Client: The target is a flavodoxin-like domain-containing protein from Lactobacillales.

Target sequence: MADEGSLIIYFSLTGNTKSAAEKLQKKTGAAIYQLQPEKPYPTDYNGIVAAGEKEKDNQIHPKLGGNLPDFNQYSKIYVGYPTWWSQPPMIIHSLFEQGNFTGKEVVAFSTSASTPLADTVDVIQKLAKENGATFVVE

Starting nanobody: QVQLVETGGGLVQAGGSLRLSCATSGFSIRYVSMGWYRQAPGKERELVASISKYGSTNYADSVKGRFTISRDNAKNTISLEMNSLKPDDTAVYYCNILGGPQDELPNWGQGTQVTVSS

Predicted structure:
């Protein structure tokens, strides 16, 4: 059954999450939006580690680039992310702060070389609940 | 261009020893945790040993007491000393970054084959 009234919002740094989001879009027919930070992450690996660790350790939620789509026409929001330090990257916290998730169902998907989605669930479930949404496992 | 090159594998009789080496380039290992992984035919790749950026180590139960991971930040290399090898240790061994942004790991190297005969 097609997922009419669904939106995919995802962050992807090196393309793995983008590929997962595009596969989900083909499967569901959902609208899709790629989340970007206002200030890009470094392109070298040690720089990415330093920036991500600093955000995590200091609870820095980076400023989003661009404007989020209007959530009003969607009842279900797929939130996609690469796994950083066994949780969603801090930019996903920024998404929940800026988007209107009230009354929405949130379904997470993630990519990682070694860490399953289940390890990240406590954080994403808490973010959804704190912002008026229902977290749904599919 | 990050590269990971594993060496030191080979054929060894049960009870034998091998020392694996992982040469890294394109980043500095000083600032990251590193791990050794292995993959037997038809199985998923599994973490067998890790070493933090501060030198703290951890091992899978199946290798504890037999394998020792070490790092040489000056040479940008990670090593795995394997003793008392068993046929069940037969696998291709890979190194990679552990922890950090897990989805952003460098591409896996070719690995190094370890074959333990009974």
């Amino acid at each position: 059954m097609a997922d009419e009234g669904s939106l995919i919002i995802y962050f992807s740094l090196t393309g793995n999450t983008k590929s997962a989001a595009e596969k989900l879009q083909k499967k569901t027919g959902a609208a899709i939006y790629q989340l970007q930070p206002e200030k890009p992450y470094p392109t070298d690996y040690n720089g990415i580690v330093a920036a991500g660790e600093k955000e995590k350790d200091n609870q820095i939620h980076p400023k989003l680039g661009g404007n989020l789509p209007d959530f009003n026409q969607y009842s279900k929001i797929y939130v996609g992310y690469p796994t950083w330090w066994s949780q969603p990257p801090m930019i996903i916290h920024s998404l929940f702060e800026q988007g209107n998730f009230t009354g929405k169902e949130v379904v997470a998907f993630s990519t990682s070389a070694s860490t399953p989605l289940a390890d990240t669930v406590d954080v994403i479930q808490k973010l959804a609940k704190e912002n008026g949404a229902t977290f749904v496992v599919e | 261009q990050v590269q990971l090159v594993e060496t030191g594998g080979g054929l060894v009789q049960a009870g034998g020893s091998l020392r694996l080496s992982c040469a890294t380039s394109g980043f500095s290992i000083r600032y990251v945790s590193m791990g050794w992984y292995r993959q037997a035919p038809g199985k998923e790749r599994e973490l067998v040993a890790s070493i933090s950026k501060y030198g703290s180590t951890n091992y899978a139960d199946s290798v504890k007491g037999r394998f020792t991971i070490s790092r040489d930040n000056a040479k940008n290399t990670i090593s795995l000393e394997m003793n008392s090898l068993k046929p069940d240790d037969t696998a291709v061994y890979y190194c990679n970054i552990l922890g950090g942004p897990q989805d952003e790991l460098p591409n896996w190297g070719q690995g190094t084959q370890v074959t333990v005969s009974s």

Consultant: Every structure and binding outcome here comes from prediction, with nothing measured.

Client: Numbering sequentially along each chain, the binder's Lys53 in CDR2 forms a salt bridge with target Glu53. What does K53R do?

Consultant: Predicted affinity is about the same. Arginine keeps the salt bridge, so either positive side chain seems to serve. The starting design remains the baseline.

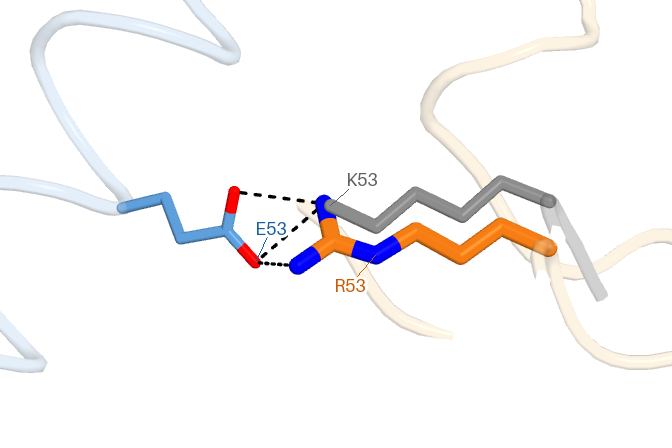
K53R beside target Glu53, with the old side chain gray, the new one orange and the target's residues blue. Each close-up shows one of several predicted models, with close polar atoms joined by dashes; some don't hold up in repeat predictions, and the text doesn't count them.

Client: What about S28T, K53S and D103S together? The backbone of Ser28 in CDR1 hydrogen-bonds to target Asn46, and Lys53 has its salt bridge. Asp103 in CDR3 bonds to target Asn16, Thr83, Thr111 and Ser112 and rests against Pro82.

Consultant: This variant is predicted to bind more weakly. Its placement is uncertain, and although serine cannot keep the salt bridge, no single replacement can be blamed.

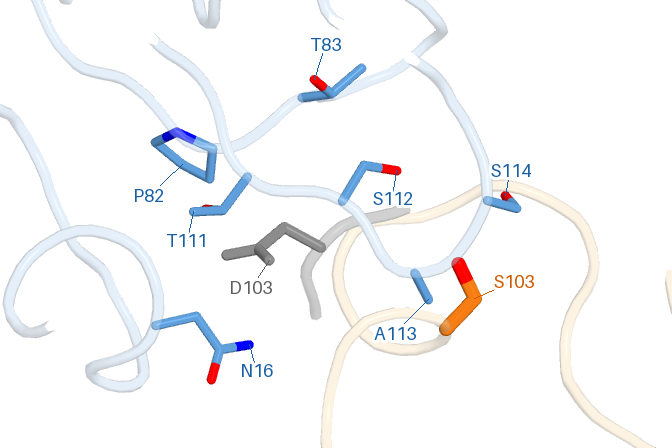
D103S, overlaid on the baseline pose, near target Asn16, Thr111 and Ser112.

Client: And Y31R, D103N and E104I? Tyr31 in CDR1 grazes target Asn46 and Val49, and Asp103 has the bonds just described. Glu104 in CDR3 lies against target Leu13 and Trp84 and hydrogen-bonds to Thr14 and Trp84.

Consultant: Predicted binding is weaker, with no dependable pose. Removing two negative charges and adding a positive one may upset the polar contacts, but the effects cannot be separated.

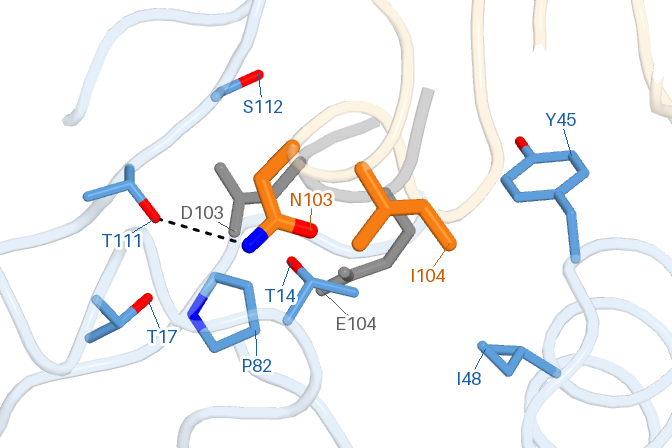
D103N and E104I among target Thr14, Tyr45, Pro82 and Thr111.

Client: What if only Glu104 changes, through E104D, beside target Leu13, Thr14 and Trp84?

Consultant: Predicted affinity hardly moves. Aspartate keeps the charge on a shorter arm, which may be enough, though the structure is too uncertain to show which contacts survive.

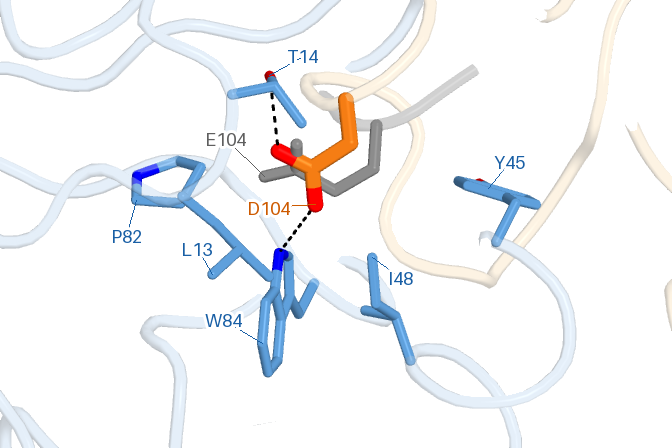
E104D near target Leu13, Thr14 and Trp84.

Client: How does D103E fare, given Asp103's bonds to target Asn16, Thr83, Thr111 and Ser112?

Consultant: It is predicted to bind about as tightly. Glutamate keeps the bonds to Asn16 and Thr111 but loses the others. Binder Gln102 gives up bonds to target Thr83 and Trp85 and gains one to Ser114, suggesting that the loop adjusts to the extra length.

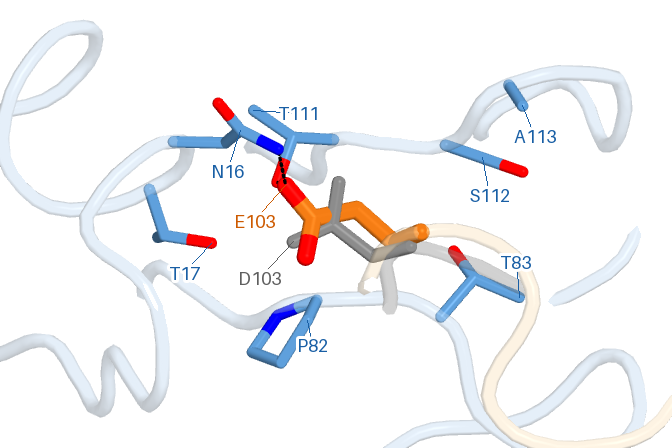
D103E beside target Asn16, Thr83 and Thr111.

Client: And D103A, which removes the acidic group lying by target Asn16 and Thr111?

Consultant: Again, predicted binding is essentially unchanged. Alanine retains a backbone bond to Asn16 and contact with target Pro82, while binder Gln102 loses its bonds to target Ser86. Despite its many contacts, aspartate apparently adds little overall, perhaps because burying a charge offsets its hydrogen bonds.

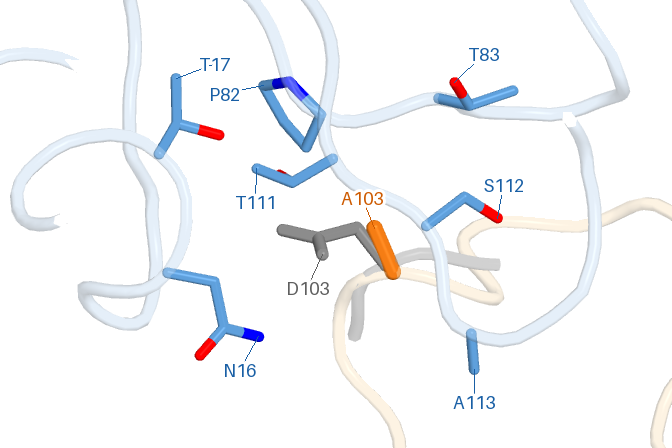
D103A near target Asn16, Pro82 and Thr111.

Client: Gly100 in CDR3 makes a backbone-to-backbone hydrogen bond with target Trp85. What happens with G100V?

Consultant: Predicted affinity is lower. No reliable pose emerges, but the loop may need glycine's small size or its access to unusual backbone angles.

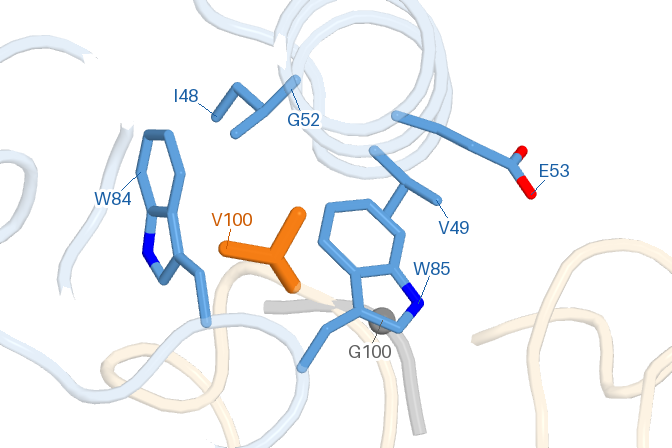
G100V near target Val49, Trp84 and Trp85.

Client: What about Y31L, where the tyrosine only brushes target Asn46 and Val49?

Consultant: This variant is predicted to bind more tightly and becomes the baseline. Leucine settles against Asn46, and new hydrogen bonds link binder Ser28, Pro101 and Glu104 to target Asn46, Tyr45 and Thr14, respectively. The smaller hydrophobic side chain probably fits this helix better, helping both loops seat.

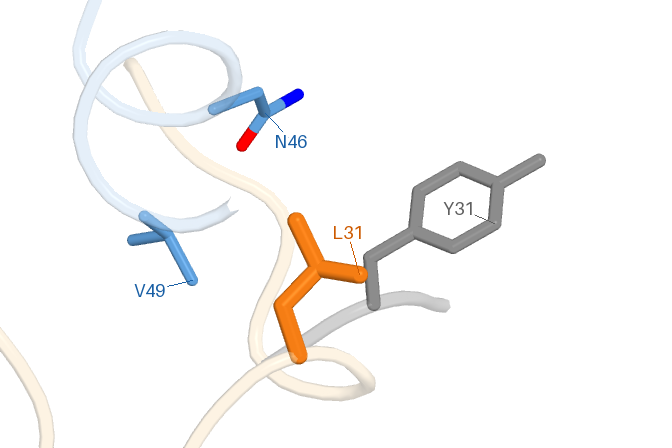
Y31L beside target Asn46 and Val49.

Client: With Leu31 in place, consider G100F, Q102Y and D103S. Gly100 bonds to target Trp85, Gln102 to target Thr83, Trp85, Ser86 and Thr115, and Asp103 to the patch around target Asn16.

Consultant: Predicted binding is far weaker, and the binder's position is unresolved. Two added aromatic rings could crowd this closely fitted loop, although the variant isolates neither.

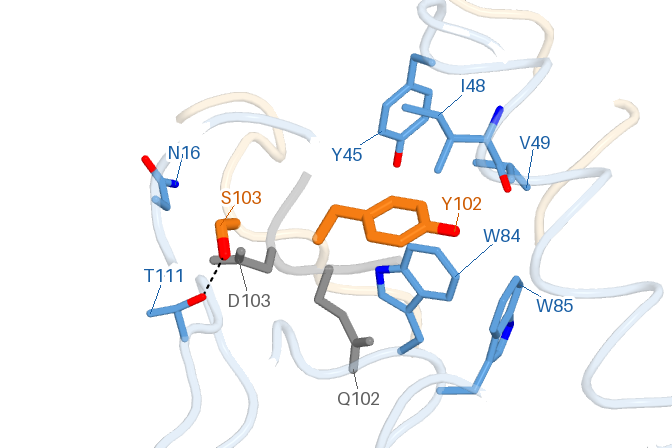
D103S and Q102Y with target Asn16, Tyr45, Trp84 and Trp85.

Client: Leu105 in CDR3 leans on target Tyr45. Does L105V matter?

Consultant: Predicted affinity stays level. Valine still reaches Tyr45, so a smaller hydrophobic group seems adequate. The baseline keeps leucine.

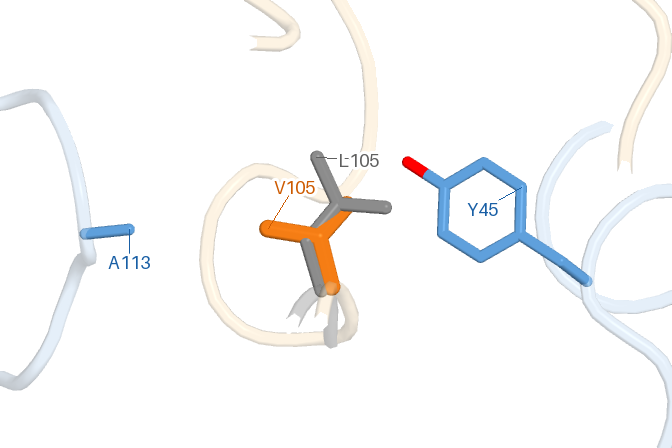
L105V near target Tyr45 and Ala113.

Client: What does G100D do at the glycine bonded to target Trp85?

Consultant: The variant is predicted to bind much more weakly, and its contacts cannot be trusted. Like valine, aspartate may crowd or strain the loop, with a possible further cost for burying charge.

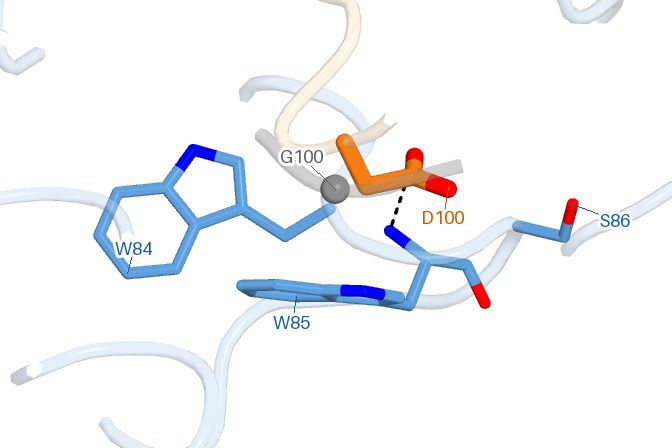
G100D beside target Trp84, Trp85 and Ser86.

Client: Val32 in CDR1 sits against target Val49. How about V32N?

Consultant: That gives lower predicted affinity. Asparagine only skims target Tyr45 and Val49, and the hydrogen bonds that arrived with Y31L disappear. A polar amide probably suits this hydrophobic surface poorly.

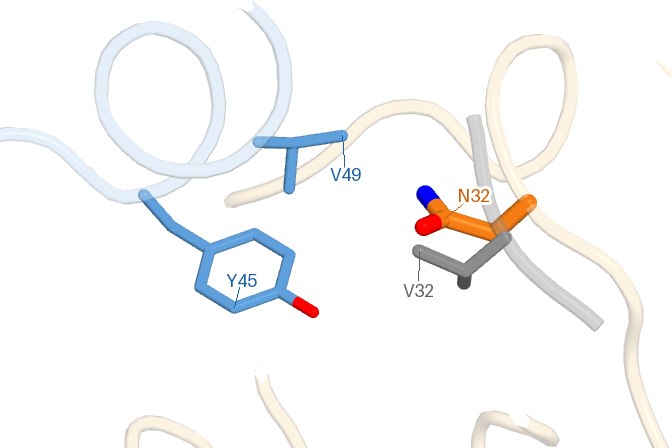
V32N near target Tyr45 and Val49.

Client: Pro101 in CDR3 nestles among target Tyr45, Ile48, Val49, Trp84 and Trp85, with a backbone bond to Tyr45. What follows from P101R?

Consultant: Predicted binding is much weaker. There is no trustworthy pose, but a long, charged side chain seems ill suited to an aromatic and aliphatic pocket.

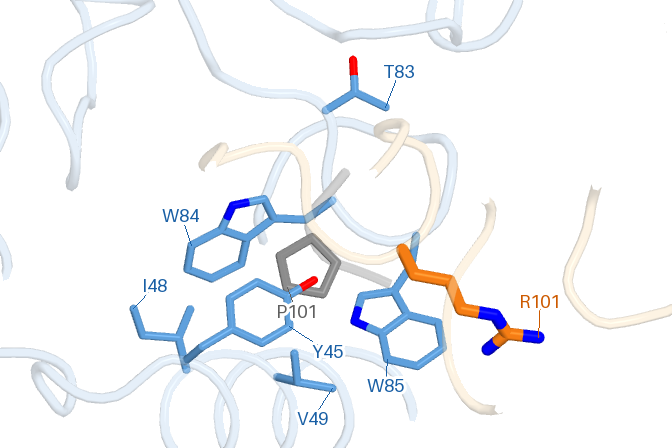
P101R with target Tyr45, Ile48, Val49, Trp84 and Trp85.

Client: And Q102N, shortening the residue bonded to target Thr83, Trp85, Ser86 and Thr115?

Consultant: Little changes in predicted affinity. Asparagine bonds to target Ser112 and Ser114 instead, so this hydroxyl-rich region appears to offer alternative partners. Gln102 stays in the baseline.

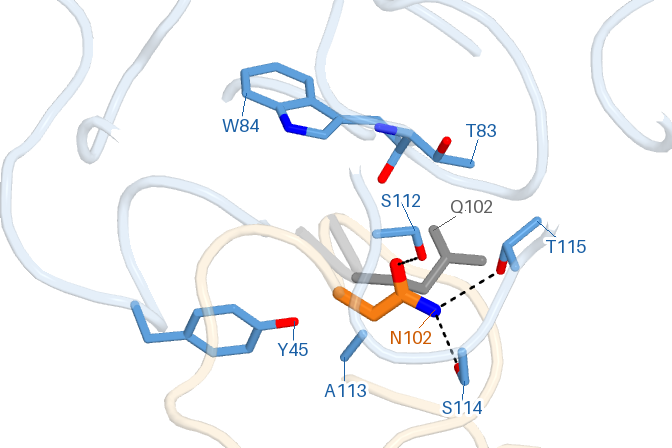
Q102N near target Thr83, Ser112, Ser114 and Thr115.

Client: What about P101E, in the proline's pocket between target Tyr45 and Trp85?

Consultant: Predicted affinity is far lower, with no clear binding arrangement. Since both charges fare badly, the likely cause is losing proline's compact nonpolar ring, its backbone rigidity, or both.

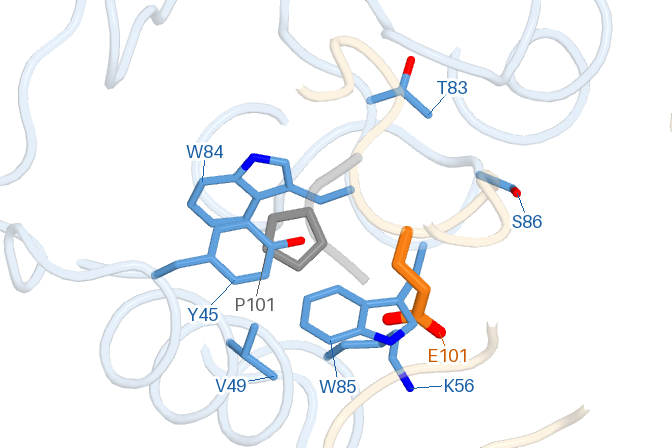
P101E, overlaid on the baseline pose, near target Tyr45, Trp84 and Trp85.

Client: Take L98I, D103G and P106N, all in CDR3. Leu98 and Pro106 lightly touch target Ser86 and Ala113, respectively, while Asp103 bonds to target Asn16, Thr83, Thr111 and Ser112. What happens?

Consultant: Predicted binding is stronger, and all three join the baseline. Ile98 remains marginal, Gly103 keeps the backbone bonds to Asn16 and Thr83, and Asn106 meets target Asn16. Binder Asn96 and Glu104 also gain contact with target Ser114 and Pro82, respectively. A more pliable loop may settle closer, but no replacement can be credited alone.

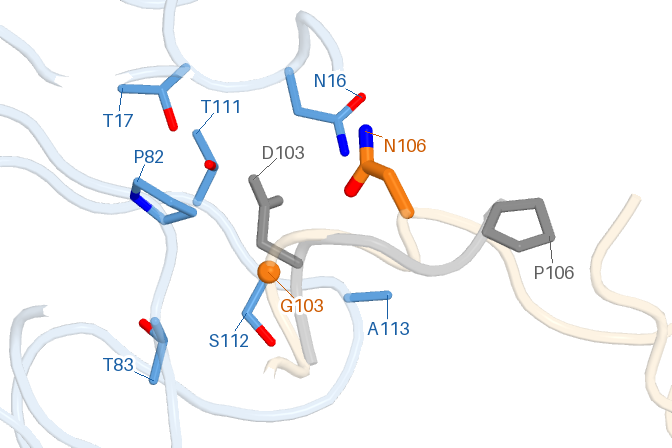
D103G and P106N near target Asn16, Thr83 and Ala113.

Client: On that baseline, Gly99 in CDR3 just reaches target Trp85. What does G99P do?

Consultant: It is predicted to bind far more weakly. The pose is too uncertain to explain why, though proline may force an unsuitable bend in the backbone.

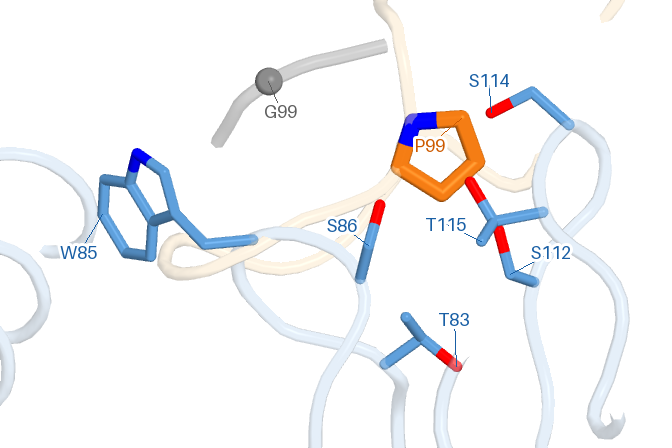
G99P, overlaid on the baseline pose, near target Trp85 and Ser86.

Client: And G99Y, at that same glancing contact with target Trp85?

Consultant: Predicted affinity is higher, so the replacement is kept. Tyrosine lies against target Trp85 and Ser86, and binder Leu31 now reaches target Val49. Binder Gln102 loses its bond to the Ser86 backbone, and Glu104 its packing against target Leu13 and Thr14. The added aromatic contact probably outweighs those losses, without proline's backbone restriction.

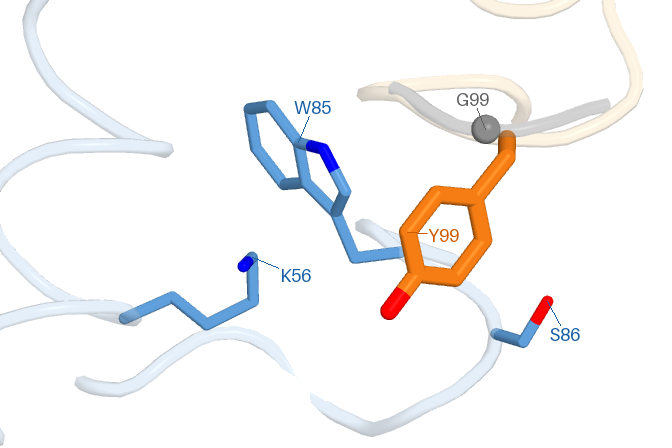
G99Y beside target Lys56, Trp85 and Ser86.

Client: Which design comes out best overall?

Consultant: The one carrying Y31L, L98I, G99Y, D103G and P106N, whose predicted binding is far stronger than the starting nanobody's.

Final sequence: QVQLVETGGGLVQAGGSLRLSCATSGFSIRLVSMGWYRQAPGKERELVASISKYGSTNYADSVKGRFTISRDNAKNTISLEMNSLKPDDTAVYYCNIIYGPQGELNNWGQGTQVTVSS

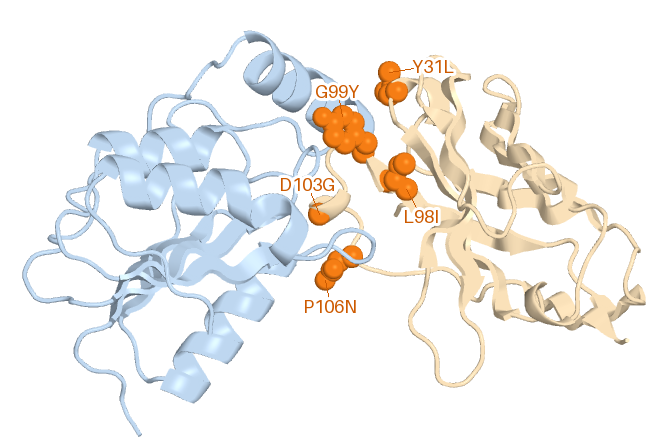
The final complex, with the target pale blue, the binder pale orange and side chains that differ from the start as orange spheres.

Client: What does this target want from a binder?

Consultant: The predictions favor a CDR3 with Gly100 bonded to the backbone of target Trp85, and Pro101 filling the pocket of target Tyr45, Ile48, Val49, Trp84 and Trp85. They also favor tyrosine at binder position 99, and modest hydrophobic residues at 31 and 32, by the target helix bearing Asn46 and Val49.

The binder's polar contacts allow more latitude: lysine or arginine at 53, glutamine or asparagine at 102, and either acid at 104. Position 103 seems to contribute mainly through its backbone, with glycine favored in combination with Ile98 and Asn106. For predicted affinity, avoid proline at 99, replacing Gly100, charge at 101 and a polar amide at 32.